An aspartate, one of the few charged residues in a patch of leucines, alanines and neutral polar side chains, sits on the C-terminal helix of the target, an acyl carrier protein from Nocardiaceae. That helix and nearby loops form the site considered here for a nanobody binder.

Target sequence: MATQFTLEDLRRILREGSGDSAGLDGDFAEIEFETLGYESLALLETTSRIKREFGVTLDDDAVVAATTPQQLVDLVNTALLADAQAP

Starting nanobody: EVQLVESGGGLVQPGGSLRLSCAASGRTNNNFIYGWFRQAPGKGRELVASISARTGVTYYPDSVEGRFTISRDNAKRMVYLQMNSLRAEDTAVYYCAALDLSYNSEDGLYWGQGTQVTVSS

Predicted complex (target, then binder):
Amino acid sequence: MATQFTLEDLRRILREGSGDSAGLDGDFAEIEFETLGYESLALLETTSRIKREFGVTLDDDAVVAATTPQQLVDLVNTALLADAQAP
Amino acid sequence: EVQLVESGGGLVQPGGSLRLSCAASGRTNNNFIYGWFRQAPGKGRELVASISARTGVTYYPDSVEGRFTISRDNAKRMVYLQMNSLRAEDTAVYYCAALDLSYNSEDGLYWGQGTQVTVSS
């Protein structure tokens, strides 16, 4: 039973959906998506994969506001927690 | 372990304001997400605000966006929820929650005891 979304989950999904980046091989949590080469459209695609794979509800506006991988991970974990508590 | 104690709930008129406080004690670190949840009678718990200790990223669902604001005071280990423009449908027990992202499971999730907020004429 998966109850958390990790940086490794994000690394995998970014590679599968939006292509590989050399910056993903290292510690990428605090490197802005734009610096890693991922623009808003790629992030929306990544978010769609996350929503489908993890069954979460994410607001597209909130996702666009998450400028680093760590911020996105934090947002997804909040959404997982919120969905687990919803009726 | 982490202990969370809420305060600030009460009875308020529609359109009024309240500020909830959550005192966090015990083992805390920057890998925590703090949140406020609420549970109305006959309903499940719903998230109304969250904030990351590490990044400061906040989240609000549409039902409270623009009316509720979450904040932290790291020095005092406090999490606050400022609630403005309160409506009858905001009536619920409000819970402070903390999620320790160092865990891979529900074992990292902590809850306070809850504080009642009632919005009524």

Nothing here was measured: all structures and binding effects are computational predictions. Residues are numbered sequentially along each chain, not by an antibody scheme. Every mutant is made from, and compared with, the incumbent, the best design so far. Initially that is the starting nanobody, which has no reliably modelled position on the target.

What happens when the binder takes T55Q in CDR2 and Y103T in CDR3?

Result: Computed binding goes down. One side chain lengthens and the other loses its ring, but neither design docks convincingly, so contacts cannot explain the drop.

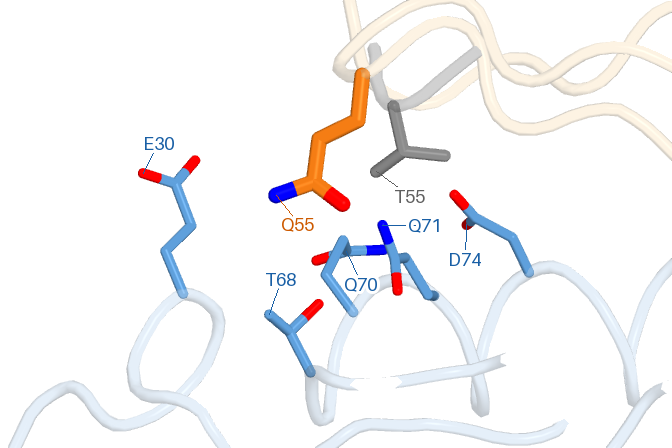
T55Q near target E30, T68, Q70, Q71 and D74, with the old side chain gray, the new one orange and target residues blue. These views use one predicted model apiece and draw its polar contacts as dashes; the text follows the consensus of the predictions, so the two can differ.

How does D100T, in CDR3, fare?

Result: The mutant is a poorer predicted binder. Removing this negative charge leaves the nanobody's placement uncertain, with no contacts to interpret.

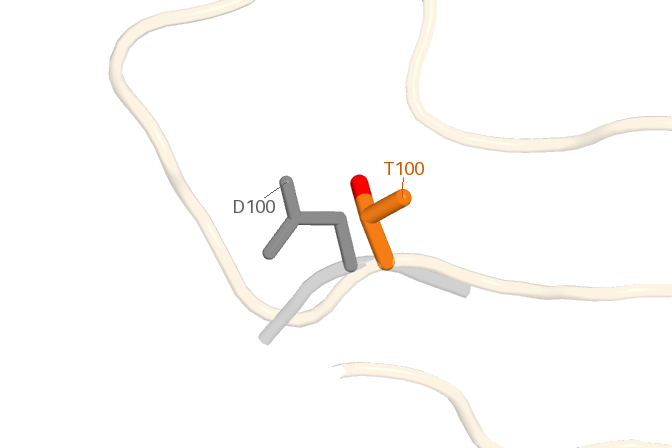
D100T, with no target residue close enough to draw.

What about S52H in CDR2?

Result: Predicted affinity falls. An imidazole ring replaces a small hydroxyl side chain, but without a dependable complex the cause is unclear.

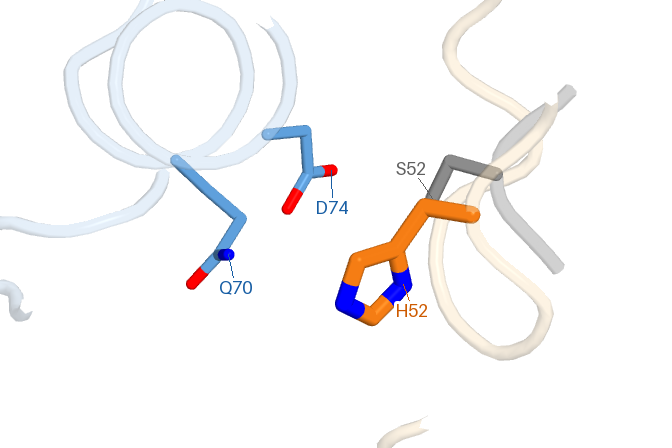
S52H near target Q70 and D74.

What does I33V do in CDR1?

Result: Computed binding goes up sharply, and this mutant becomes the incumbent. The nanobody now has a well-defined position, with V33 resting against target N77, T78 and L81. Valine keeps isoleucine's branched, nonpolar shape with one carbon fewer, which may let the helix sit closer.

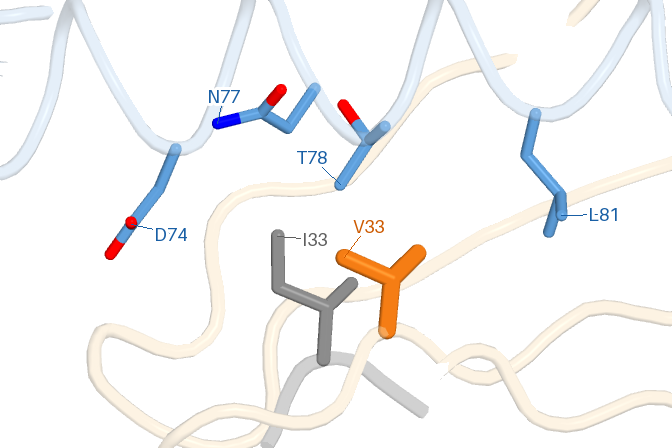
I33V with target D74, N77, T78 and L81.

With V33 in place, what follows from R54S in CDR2?

Result: The modelled interface deteriorates badly. Binder R54 lies against target Q70, and with serine the docking becomes uncertain. The long side chain may help steady the loop in this version of CDR2.

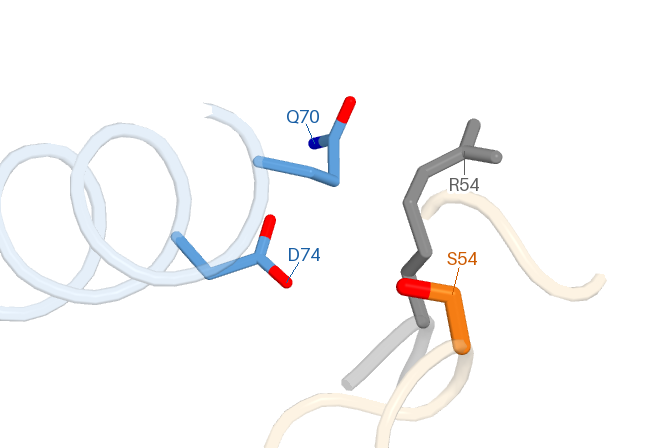
R54S with target Q70 and D74.

How does the CDR2 mutation Y59K compare?

Result: Predicted affinity falls steeply. The ring of binder Y59 covers target T78 and A79, whereas the lysine mutant has no trustworthy placement. A flexible, charged chain is probably a poor substitute for a flat face against these small residues.

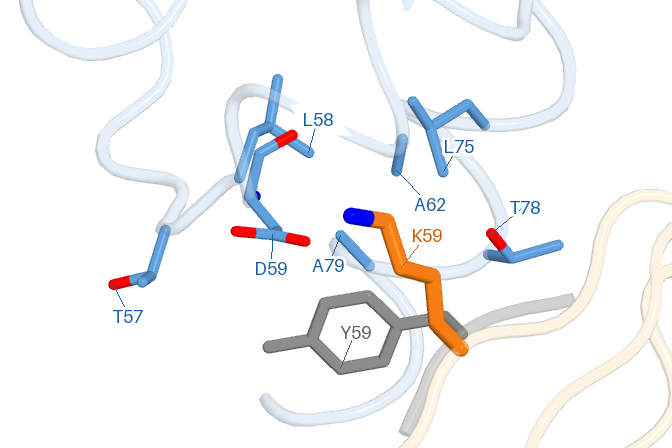
Y59K laid onto the earlier design's pose, with target T57, D59, L75, T78 and A79.

What if CDR2 takes S52A and R54S together?

Result: The modelled interface improves, and the incumbent now carries both alongside V33. Binder A52 gives up serine's hydrogen bond to target D74 but stays against it, while S54 leaves Q70 and only grazes D74. Elsewhere, binder W111 gains contact with target Q85 and a hydrogen bond to its backbone, and binder L101 loses a backbone hydrogen bond to target Q4.

Since R54S alone is expected to hurt badly, its effect evidently depends on position 52. The two small residues may let the nanobody settle differently, but S52A is not tested alone.

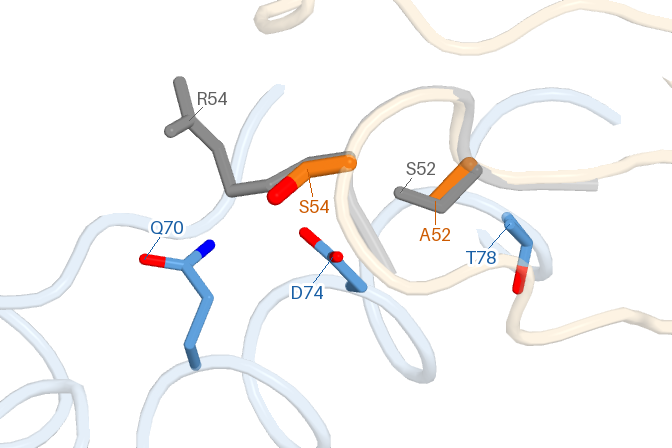
S52A and R54S with target Q70, D74 and T78.

What comes of Y59F in CDR2?

Result: Computed binding is essentially unchanged, and the incumbent keeps tyrosine. Phenylalanine covers target T78 and A79 just as tyrosine does, suggesting that the ring matters and the hydroxyl is dispensable.

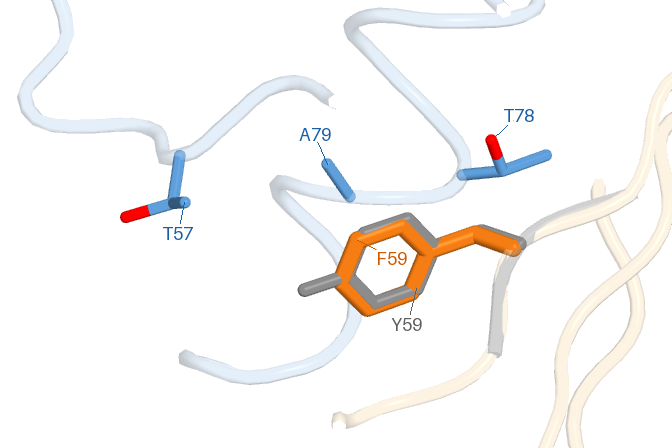
Y59F with target T57, T78 and A79.

Back in CDR1, what is the effect of V33L?

Result: This is a much poorer predicted binder. V33 nestles against target T78 and L81, but leucine leaves no convincing complex. Isoleucine also gives none, so one extra carbon seems too much here.

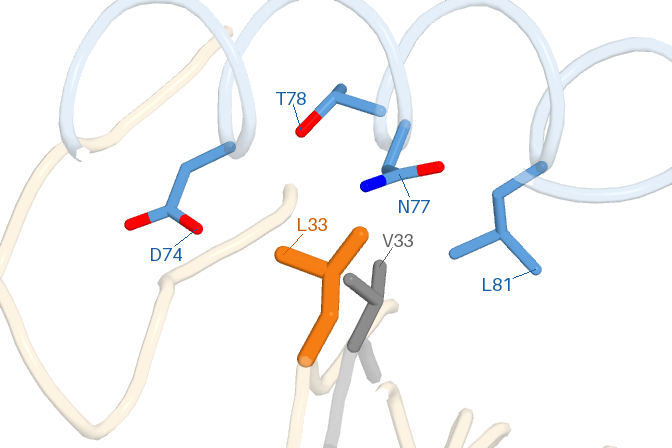
V33L with target D74, N77, T78 and L81.

And V33H at the same position?

Result: Computed binding goes down heavily. Valine's contacts with target T78 and L81 give way to uncertain docking. Histidine is both larger and more polar, consistent with a tight space suited to a small nonpolar group.

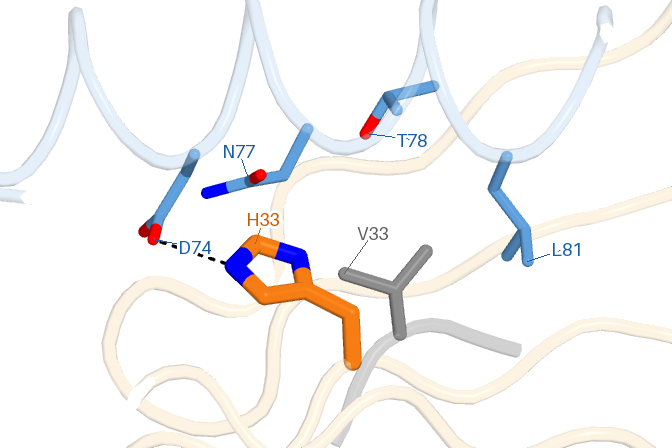
V33H with target D74, N77, T78 and L81.

How do G35K in CDR1 and Y59Q in CDR2 behave together?

Result: The pair is expected to hurt greatly. In the incumbent, G35 just brushes target L81 and Y59 covers T78 and A79; the mutant cannot be placed reliably. Crowding at 35, loss of the ring at 59, or both could be responsible.

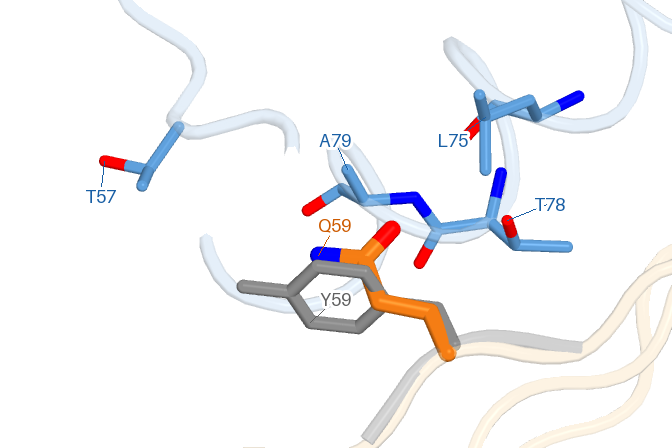
Y59Q laid onto the earlier design's pose, with target T57, L75, T78 and A79.

What about T58K in CDR2 with Y103V in CDR3?

Result: Predicted affinity holds about level, and the incumbent stays. Binder position 58 only skims target L75 and T78 with either side chain. Position 103 hydrogen-bonds to target Q4 through its backbone, which valine does equally well. That probably explains the tolerance, although binder W111 loses its hydrogen bond to the Q85 backbone.

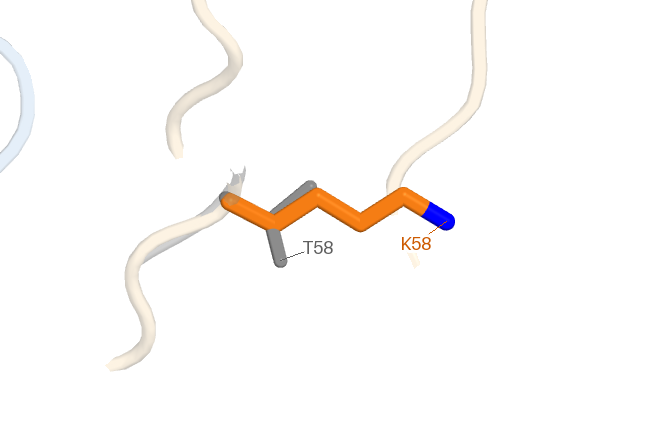
T58K, with no target residue close enough to draw.

What happens with T55K in CDR2 and S105T in CDR3?

Result: The modelled interface deteriorates markedly. Binder T55 fits against target Q70, Q71 and D74 and hydrogen-bonds to D74; lysine exchanges all this for a salt bridge to target E30. Position 105 shifts its faint contact from target Q4 to M1. Binder S54 gains a hydrogen bond to D74, and W111 loses its bond to the Q85 backbone. Losing threonine's close fit is the likeliest cause, though the mutations are not separated.

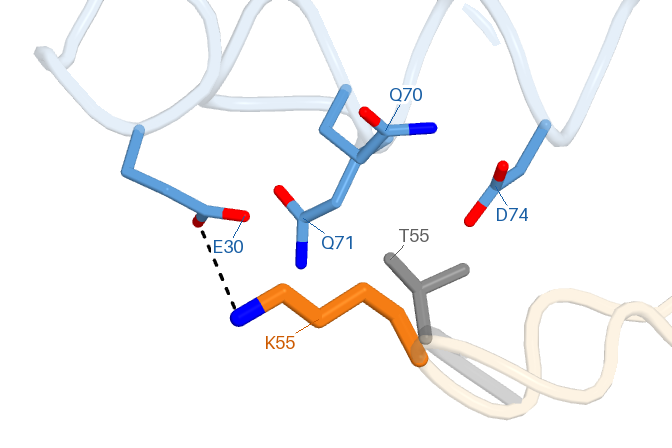
T55K with target E30, Q70, Q71 and D74.

How does L99R, in CDR3, fare?

Result: Predicted affinity rises, and R99 joins the incumbent. Both side chains lie against target L81, so the contacts do not explain the gain. Arginine's hydrocarbon stem can stand in for leucine, and its charge may suit this generally acidic target, but it makes no salt bridge.

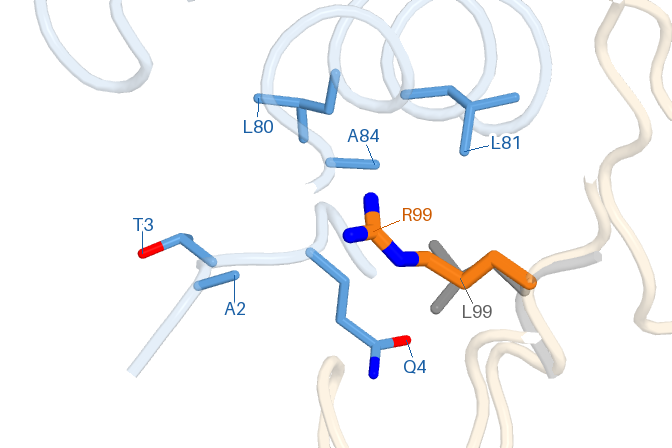
L99R with target A2, T3, Q4, L80, L81 and A84.

What does S50Q do in CDR2?

Result: The mutant is a far poorer predicted binder. Binder S50 touches target T78 and hydrogen-bonds to its backbone; with glutamine, no reliable docking remains. Glutamine can also donate hydrogen bonds, but is probably too long for a spot so near the helix.

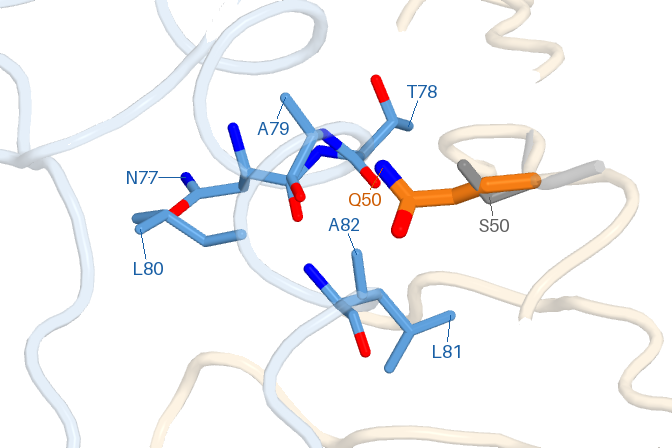
S50Q laid onto the earlier design's pose, with target N77 through A82.

What follows from T55I and Y59H, both in CDR2?

Result: Computed binding goes down a long way. Lacking a hydroxyl, I55 retains only contact with target Q71, losing Q70 and both the side-chain and backbone hydrogen bonds to D74. Binder V57 also loses contact with Q71. H59 still covers target T78 and A79, which points toward position 55, though histidine may contribute.

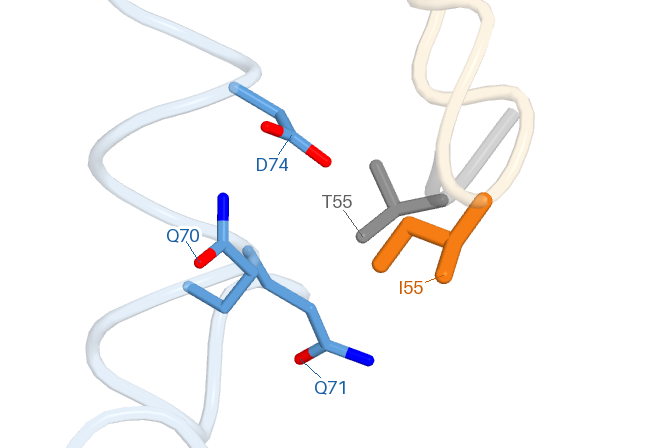
T55I with target Q70, Q71 and D74.

What is the effect of G35R in CDR1?

Result: It is expected to hurt severely. Binder G35 lies at the edge of contact with target L81, and the arginine mutant has no dependable placement. As with the mutant containing G35K, a long, charged side chain may fill space that L81 needs.

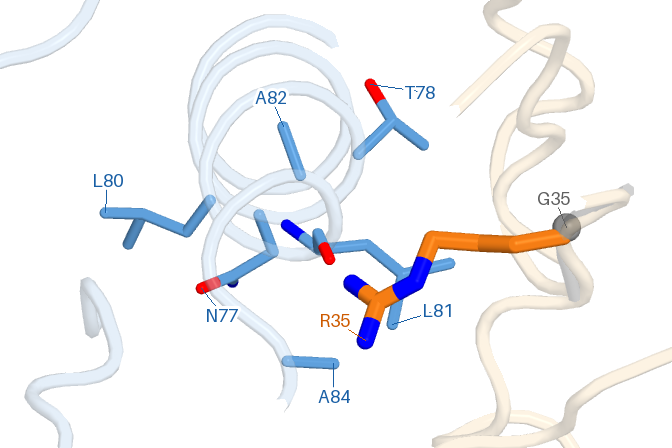
G35R laid onto the earlier design's pose, with target N77, T78, L80, L81, A82 and A84.

The best design overall carries I33V, S52A, R54S and L99R. It is a far better predicted binder than the start, with a confidently modelled interface.

Final nanobody: EVQLVESGGGLVQPGGSLRLSCAASGRTNNNFVYGWFRQAPGKGRELVASIAASTGVTYYPDSVEGRFTISRDNAKRMVYLQMNSLRAEDTAVYYCAARDLSYNSEDGLYWGQGTQVTVSS

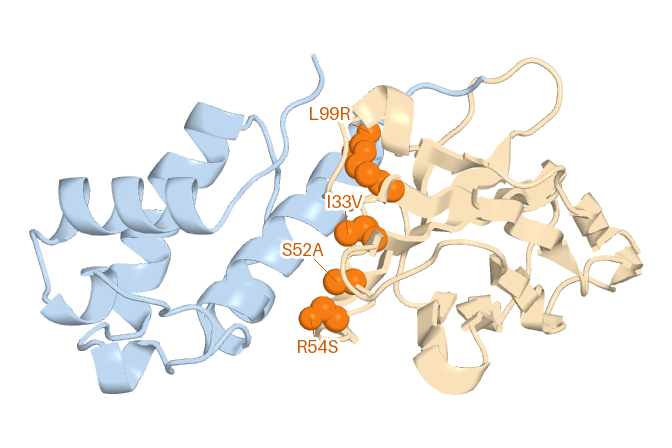
The final complex, with the target pale blue, the binder pale orange and side chains that differ from the start as orange spheres.

So what does this target want from a binder? The predictions favor a close fit along its C-terminal helix. Target L81 is surrounded by binder V33, R99 and the framework residues F37 and L47, while target T78 meets binder V33, S50 and Y59. Keep valine at 33, glycine at 35, a short hydrogen-bond donor at 50 and tyrosine or phenylalanine at 59. Arginine is preferred to leucine at 99.

Around target D74, the predictions favor threonine at binder 55, with its two hydrogen bonds, and A52 paired with S54; binder V57 adds packing on target Q71, D74 and L75. At the margins, the backbones of binder L101 and Y103 bond to target Q4, and binder R45, L109 and W111 meet the target's tail from A84 to P87. Binder positions 58 and 103 appear tolerant. Binder D62 remains near the like-charged target D59, a possible liability that is untested.

The predictions argue against added bulk at binder 33, 35 or 50, lysine at 59, and R54S without S52A. They also caution against trading the close contacts of T55 for a salt bridge elsewhere.